User: The target is a bacterial macro domain-containing protein.

Target sequence: MIALSEGSLLVAPVEALVNAVNTEGVMGKGIALQFKQAFPQMFKDYQAACRIGSIQLGEVHVFDLGGLAGGPRWIINFPTKGYWKSKSKLESIQQGLDDLVRKVDELNIKSIAIPPLGCGLGGL

Starting minibinder: MSEEAKELKKKLEEEAKNTPLDDKIKIVYNMKGVKKASEEEKEIIFDSAILFFKIMKELYKKKQ

The two are predicted to dock like this:
Amino acid sequence: MIALSEGSLLVAPVEALVNAVNTEGVMGKGIALQFKQAFPQMFKDYQAACRIGSIQLGEVHVFDLGGLAGGPRWIINFPTKGYWKSKSKLESIQQGLDDLVRKVDELNIKSIAIPPLGCGLGGL
Amino acid sequence: MSEEAKELKKKLEEEAKNTPLDDKIKIVYNMKGVKKASEEEKEIIFDSAILFFKIMKELYKKKQ
Repeated sequence: MIALSEGSLLVAPVEALVNAVNTEGVMGKGIALQFKQAFPQMFKDYQAACRIGSIQLGEVHVFDLGGLAGGPRWIINFPTKGYWKSKSKLESIQQGLDDLVRKVDELNIKSIAIPPLGCGLGGL
Repeated sequence: MSEEAKELKKKLEEEAKNTPLDDKIKIVYNMKGVKKASEEEKEIIFDSAILFFKIMKELYKKKQ
């Protein structure tokens, strides 16, 4: 089933939430800021991963919330901004989507909410 | 949004309908903020959504 939603991404009744992020360790505006505020331990993990260079365009970062509280179990941070001079923005997103779907398969995720990917210039 | 962007949105909806996903797999695509995106951003957004739906449908098809 595919459902189009205008509601809040963070309250979607799904196992996995996708968050659009940069590779710089900042969730400062928009949906990323909402994720930071809702899931501070996820943000700490993302920030640490950025510091060691583990967050790259074309790969997703998965955080296990452990969720027994009836909320989502997974936060999947999808980089859409970073250094990509050798690739177009669309190519980087395409590679990220391949990795995202590989993680969906590996983790046996059966429900996922995803934001629009490809916007957020300057986080303005 | 241009008429072209409206047609692209319609194509997204048609692809979502043309191959039913099993009730075991649920995708929520959040449209919030798309109207405020630049025309260049809208093209990337719509292309990304189409690709995601296609890859997810292929994953489901292979699992069945």

Model: All structures and binding effects here are computed predictions, not measurements.

User: The first candidate is Lys26→Asp + Ile27→Arg + Leu51→Asp. What do the old residues touch?

Model: The binder's Lys26 and Ile27 make backbone hydrogen bonds to target strands around Ile112 and Ala3, while its Leu51 meets target Gln94 and Leu97. The candidate ranks far lower, with no reliable pose. Charges replacing hydrophobic side chains may be responsible.

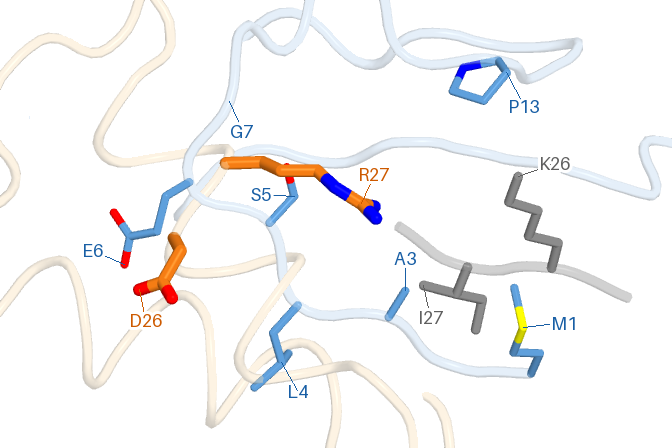
Ile27→Arg + Lys26→Asp, overlaid on the earlier pose near target Met1 and Ala3, with old side chains gray, new ones orange and target residues blue. Each close-up shows one of several predicted models, with close polar atoms joined by dashes; the description keeps to bonds found in a majority of the models.

User: What about Lys24→Asp + Ile25→Tyr + Tyr29→Thr + Glu41→Phe?

Model: On the target, Lys24 grazes Lys110, Ile25 bonds to Met1's backbone, Tyr29 covers Leu4, Ile114 and Pro116, and Glu41 holds Cys119 and Gly120. This also ranks far lower, without a dependable placement. Threonine may be too short, and phenylalanine cannot supply glutamate's hydrogen bond.

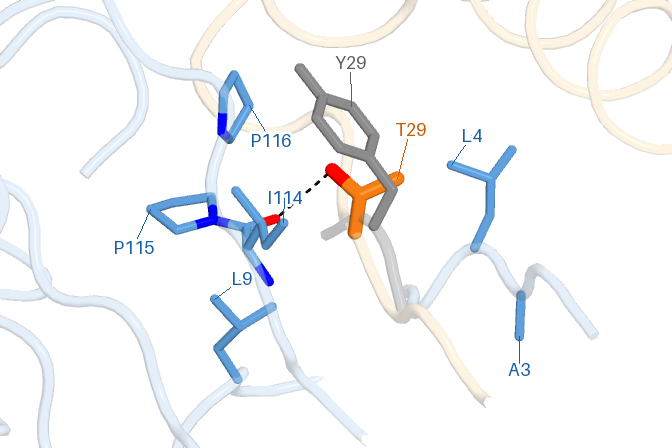
Tyr29→Thr near target Leu4, Ile114 and Pro116.

User: And Ile25→Tyr + Ile27→Val + Tyr29→Met + Asn30→Gly?

Model: All lie in the binder's strand, where Ile27 touches target Ile2, and Asn30 reaches target Gly7 and Leu9. The candidate ranks higher and becomes the working design. Backbone pairing survives, Met29 keeps target Leu4 and Pro116, and Tyr25 and binder Tyr60 gain target Lys110. That added packing may help, though no substitution is isolated.

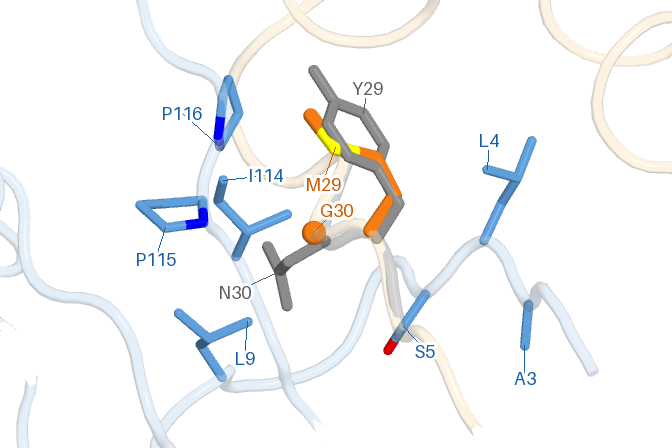
Tyr29→Met + Asn30→Gly near target Leu4, Leu9 and Pro116.

User: Next is Lys26→Trp + Val28→Leu + Lys32→Thr.

Model: Lys26 rests against target Ser111, Val28 against Ala113, and the loop's Lys32 skims Ser5 and Pro116. The ranking is about level, so the working design stays. Trp26 adds target Met1 and Leu28 adds Val14, perhaps offset by binder Met29 losing target Leu4.

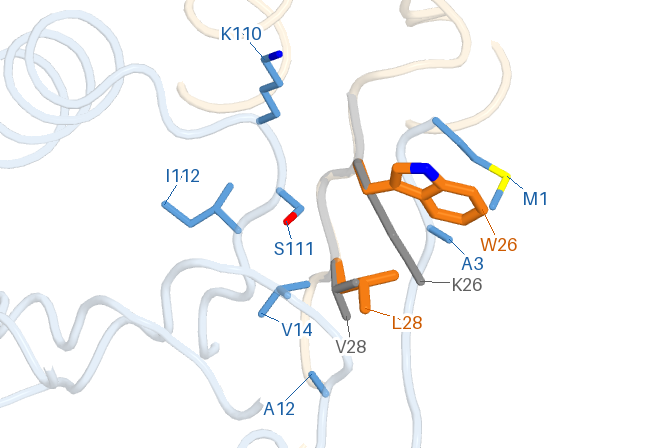
Val28→Leu + Lys26→Trp near target Met1, Val14 and Ser111.

User: How does Asp23→Glu + Val27→Thr + Glu41→Gln + Leu59→Phe fare?

Model: Asp23 has no lasting contact, Val27 pairs with target Met1 and Ala3, Glu41 holds target Gly120, and Leu59, in the second helix, meets target Val101, Val104 and Asp105. It ranks much lower, with no trustworthy pose. Polar threonine or bulky phenylalanine could disturb the hydrophobic packing.

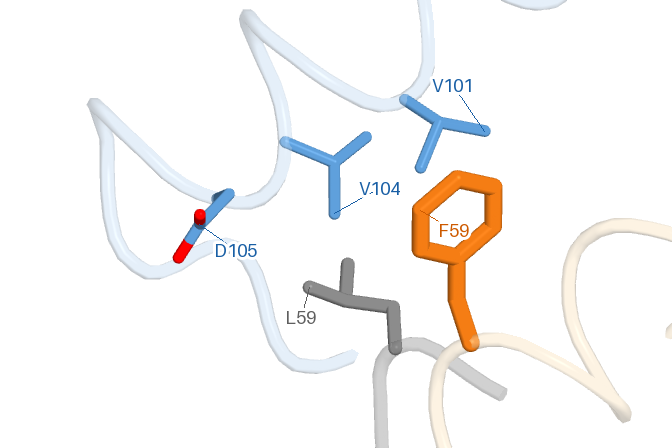
Leu59→Phe, overlaid on the earlier pose beside target Val101, Val104 and Asp105.

User: What of Val28→Leu + Lys57→Met + Lys63→Met?

Model: Val28 pairs with target Ile112 and Ile114, Lys57 brushes target Ile2, and Lys63 forms a salt bridge with target Asp105. The candidate ranks far lower. Met63 touches target Val104 and Lys110 but cannot form the bridge, and Leu28 and Met57 have no stable contact. Leu28 was tolerated earlier, so suspicion falls on the methionines.

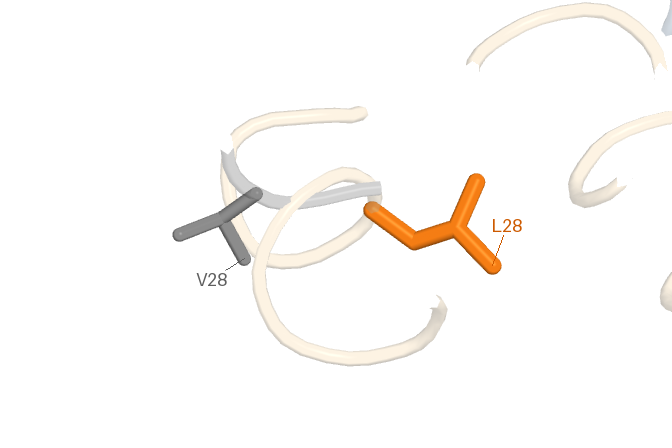
Val28→Leu, with the old binder overlaid on the new pose and no target residue close enough to draw.

User: And Val28→Ala + Phe52→Trp + Phe53→Glu?

Model: Val28 touches target Ala113, Phe53 touches target Ile2, and Phe52 fills a pocket of target Leu97, Leu100, Val101, Ile112 and Ile114. This ranks far lower and finds no convincing pose. Tryptophan may overfill the pocket, while alanine and glutamate give up hydrophobic surface.

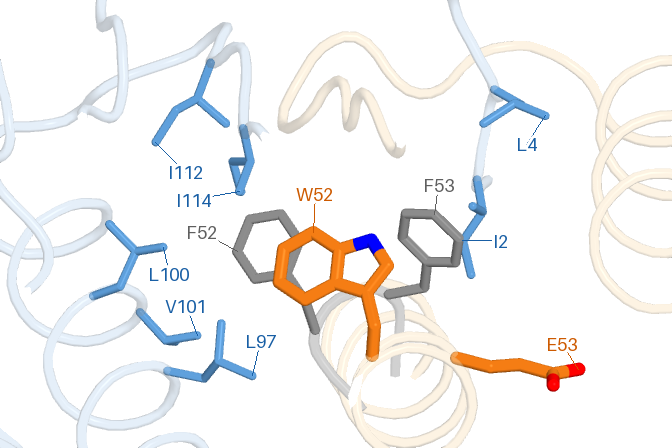
Phe52→Trp + Phe53→Glu near target Ile2, Leu97 and Ile114.

User: What about Val28→Ile + Phe52→Met?

Model: Again, Val28 lies on target Ala113 and Phe52 fills the pocket. The pair ranks higher and is carried forward. Ile28 adds target Met1, while Met52 keeps only Leu97 and Ile114. Isoleucine's strand-friendly branching and extra reach plausibly account for the gain.

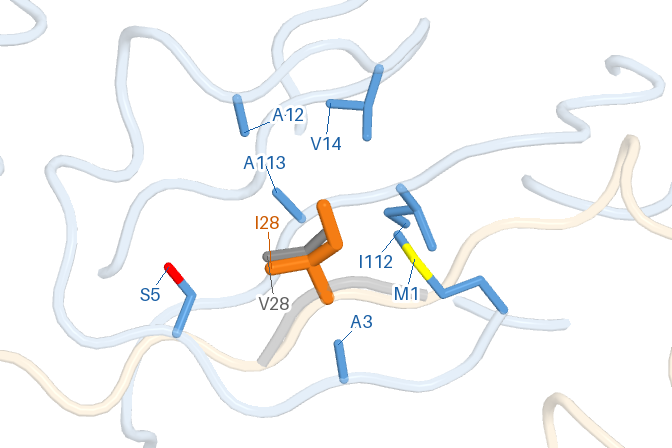
Val28→Ile near target Met1 and Ala113.

User: Next, Glu13→His + Val27→Pro + Met31→Gln + Ile45→Val?

Model: Glu13 grazes target Leu4, Met31 lies against it, Val27 pairs with target Met1 and Ala3, and Ile45 meets target Pro116 and Cys119. The result ranks far lower, with no reliable placement. Proline lacks a backbone NH, which probably breaks the strand pairing.

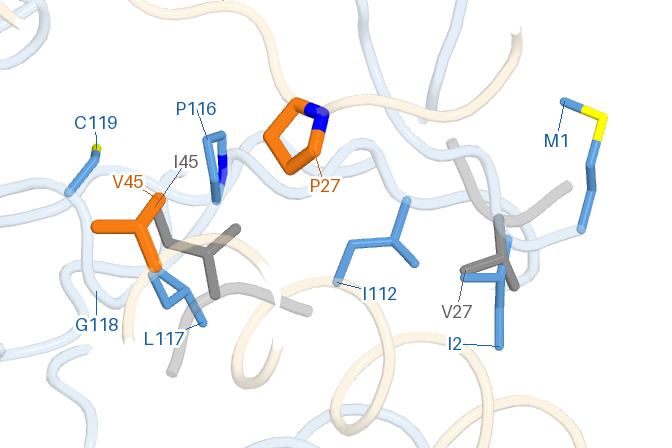
Ile45→Val + Val27→Pro near target Met1, Ile2, Pro116 and Cys119.

User: And Ala37→His + Asp47→Met?

Model: The loop's Ala37 lightly touches target Cys119, and helical Asp47 skims target Leu90. The candidate ranks much lower. His37 settles against target Cys119 and Gly123, Met47 has no lasting contact, and binder Glu41 loses its hold on Cys119 and Gly120. Histidine may crowd it out.

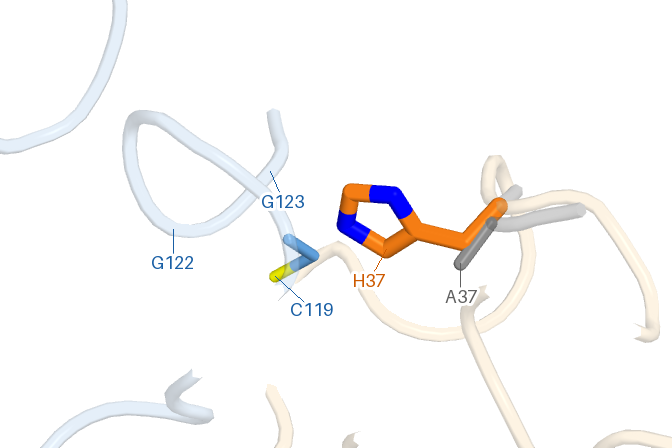
Ala37→His beside target Cys119, Gly122 and Gly123.

User: What happens with Leu51→Tyr + Met52→Phe + Ile55→Lys?

Model: These face a target helix, with Leu51 on Gln94 and Leu97, Met52 on Leu97 and the nearby strand's Ile114, and Ile55 on Val101. The candidate ranks higher and becomes the working design. Tyr51 adds a hydrogen bond to target Asp98, Phe52 refills the pocket, and Lys55 only brushes Asp98 and Val101. The aromatic rings likely help, though their shares cannot be separated.

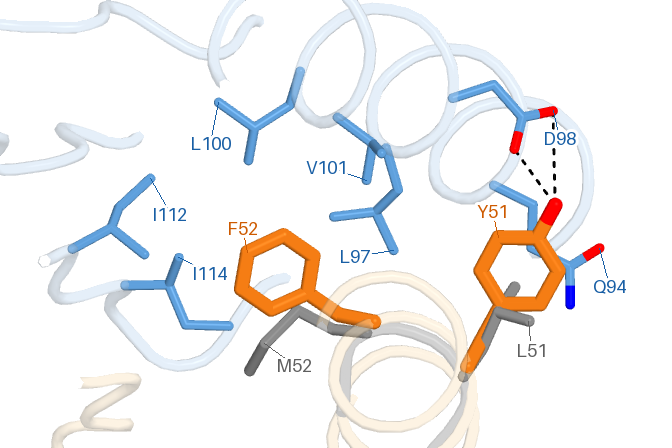
Met52→Phe + Leu51→Tyr near target Leu97, Asp98 and Ile114.

User: How about Lys10→Arg + Lys32→Glu?

Model: Lys10 has no stable target contact, and Lys32 skims target Ser5 and Pro116. The ranking hardly moves, and neither is kept. Arg10 stays free and Glu32 grazes target Gln34 and Pro116, suggesting both are peripheral.

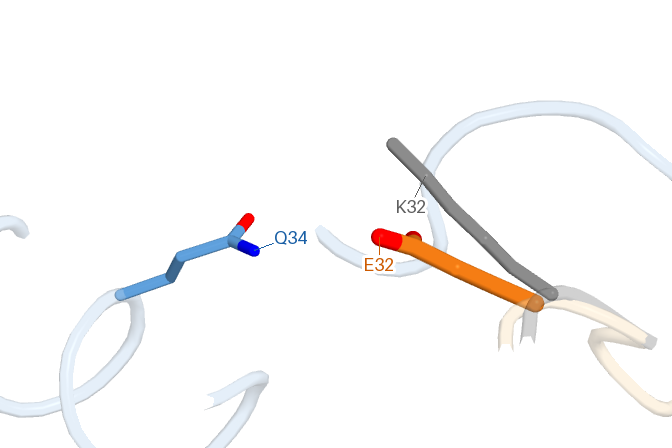
Lys32→Glu near target Gln34.

User: And Lys24→Met + Glu41→Asp + Leu59→Thr?

Model: Lys24 brushes target Lys110, Glu41 bonds to target Gly120's backbone, and Leu59 meets target Val104 and Asp105. This ranks far lower, without a credible pose. Aspartate may fall short of Gly120, and threonine offers less hydrophobic surface.

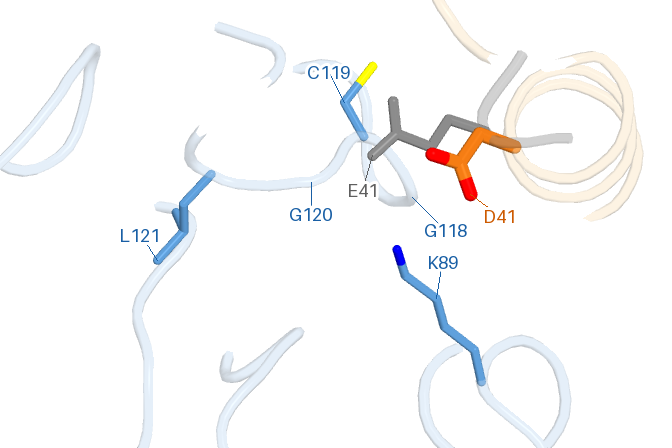
Glu41→Asp near target Cys119 and Gly120.

User: What of Leu12→Ile + Lys24→Pro + Lys32→Glu?

Model: Leu12, in the first helix, touches target Leu4, while Lys24 and Lys32 make their glancing contacts. It ranks about the same and is not adopted. Ile12 keeps Leu4 and Glu32 hydrogen-bonds to target Gln34, but binder Ile28 and Phe53 lose some packing, which may cancel any gain.

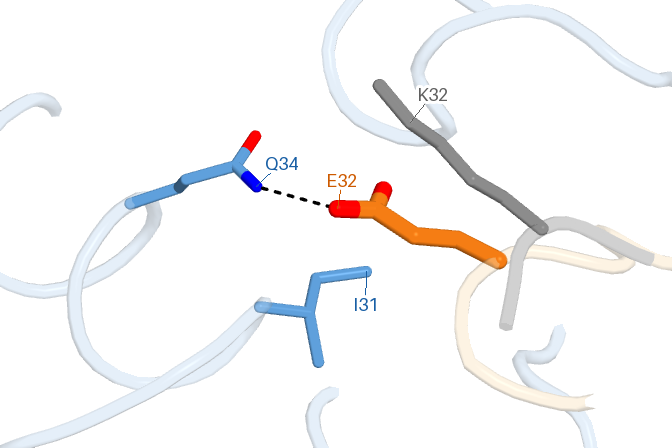
Lys32→Glu near target Ile31 and Gln34.

User: Next is Glu13→Lys + Ala16→Gln + Glu40→Leu + Glu41→Met.

Model: Glu13 grazes target Leu4, Ala16 sits against target Ile2, Glu40 has no lasting contact, and Glu41 holds target Cys119 and Gly120. The candidate ranks far lower, with no dependable pose. Methionine cannot replace glutamate's hydrogen bond, and glutamine may crowd Ile2.

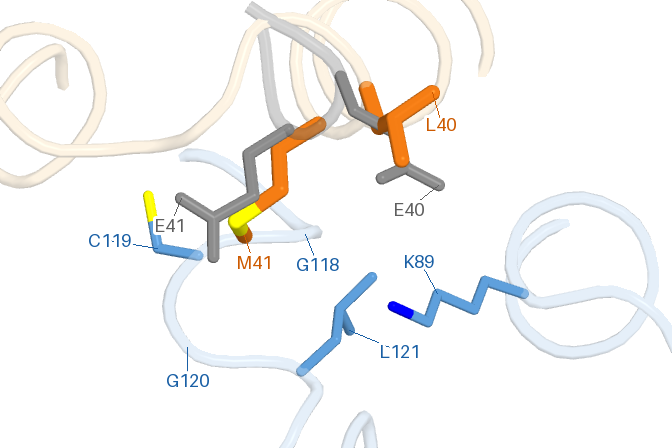
Glu41→Met + Glu40→Leu, overlaid on the earlier pose near target Cys119 and Gly120.

User: And Asp22→Gly + Lys24→Pro + Lys32→Glu?

Model: These loop residues only skim the target, at Met1, Lys110 and Ser5 respectively. The ranking is essentially unchanged, so the working design stands. Gly22 loses its contact and Glu32 again bonds to target Gln34, apparently to little effect.

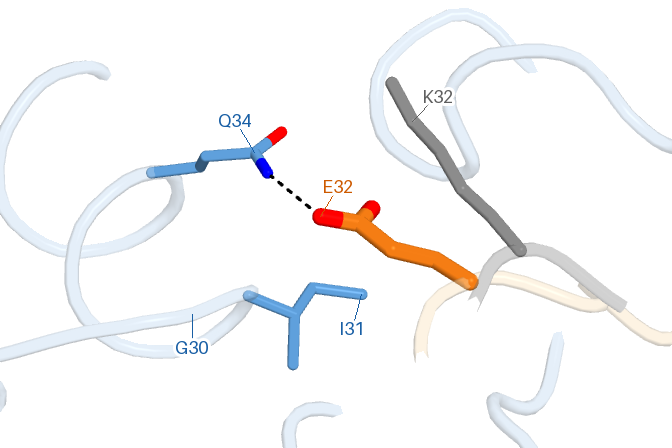
Lys32→Glu beside target Gly30, Ile31 and Gln34.

User: What about Ser2→Thr + Lys24→Pro + Lys32→Glu?

Model: Ser2 has no stable contact, while Lys24 brushes target Lys110 and Lys32 brushes Ser5 and Pro116. This too ranks level and is not kept. Thr2 stays free, and Glu32's bond to target Gln34 again comes with packing lost elsewhere.

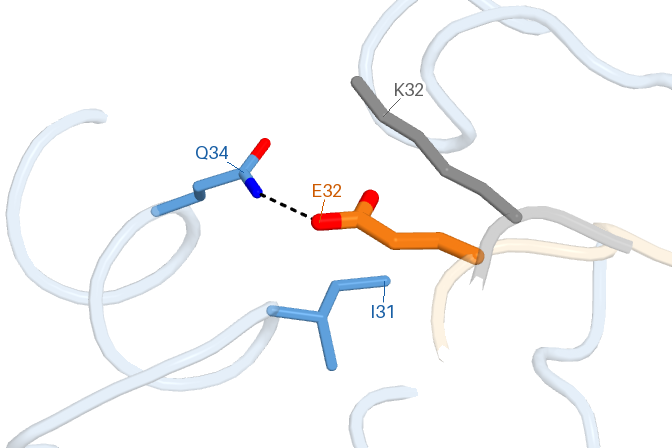
Lys32→Glu with target Ile31 and Gln34.

User: Which design is best overall?

Model: The working design, carrying Ile25→Tyr + Ile27→Val + Val28→Ile + Tyr29→Met + Asn30→Gly + Leu51→Tyr + Ile55→Lys, ranks far higher than the start, with a confidently predicted interface.

Final sequence: MSEEAKELKKKLEEEAKNTPLDDKYKVIMGMKGVKKASEEEKEIIFDSAIYFFKKMKELYKKKQ

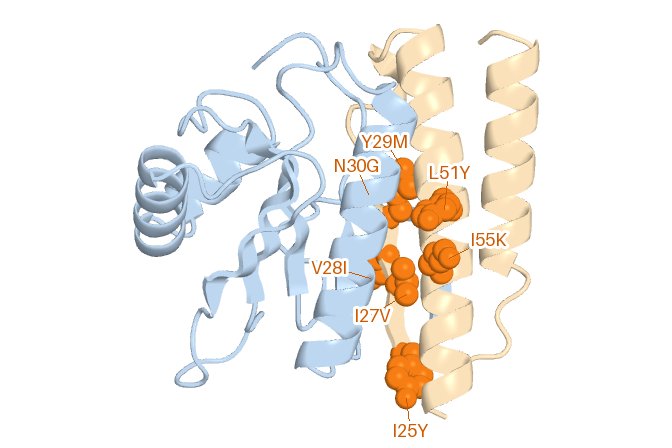
The final complex, with the target pale blue, the binder pale orange and side chains that differ from the start as orange spheres.

User: What does this target want from a binder?

Model: The predictions favor a binder strand at positions 25 to 30, hydrogen-bonded between the target's Met1 to Ser5 and Lys110 to Ile114, with hydrophobic side chains such as Val27, Ile28 and Met29. On the binder's second helix, they favor Phe52 in the hydrophobic pocket, Tyr51 reaching target Asp98, Leu59 against target Val104, Glu41 bonding to target Gly120, and Lys63 pairing with target Asp105. Binder positions 10, 24 and 32 appear tolerant.

They disfavor proline or polar side chains at binder position 27, tryptophan at 52, lost hydrophobicity at 53, and replacing or crowding Glu41. Those warnings remain inferences, since each substitution came with others.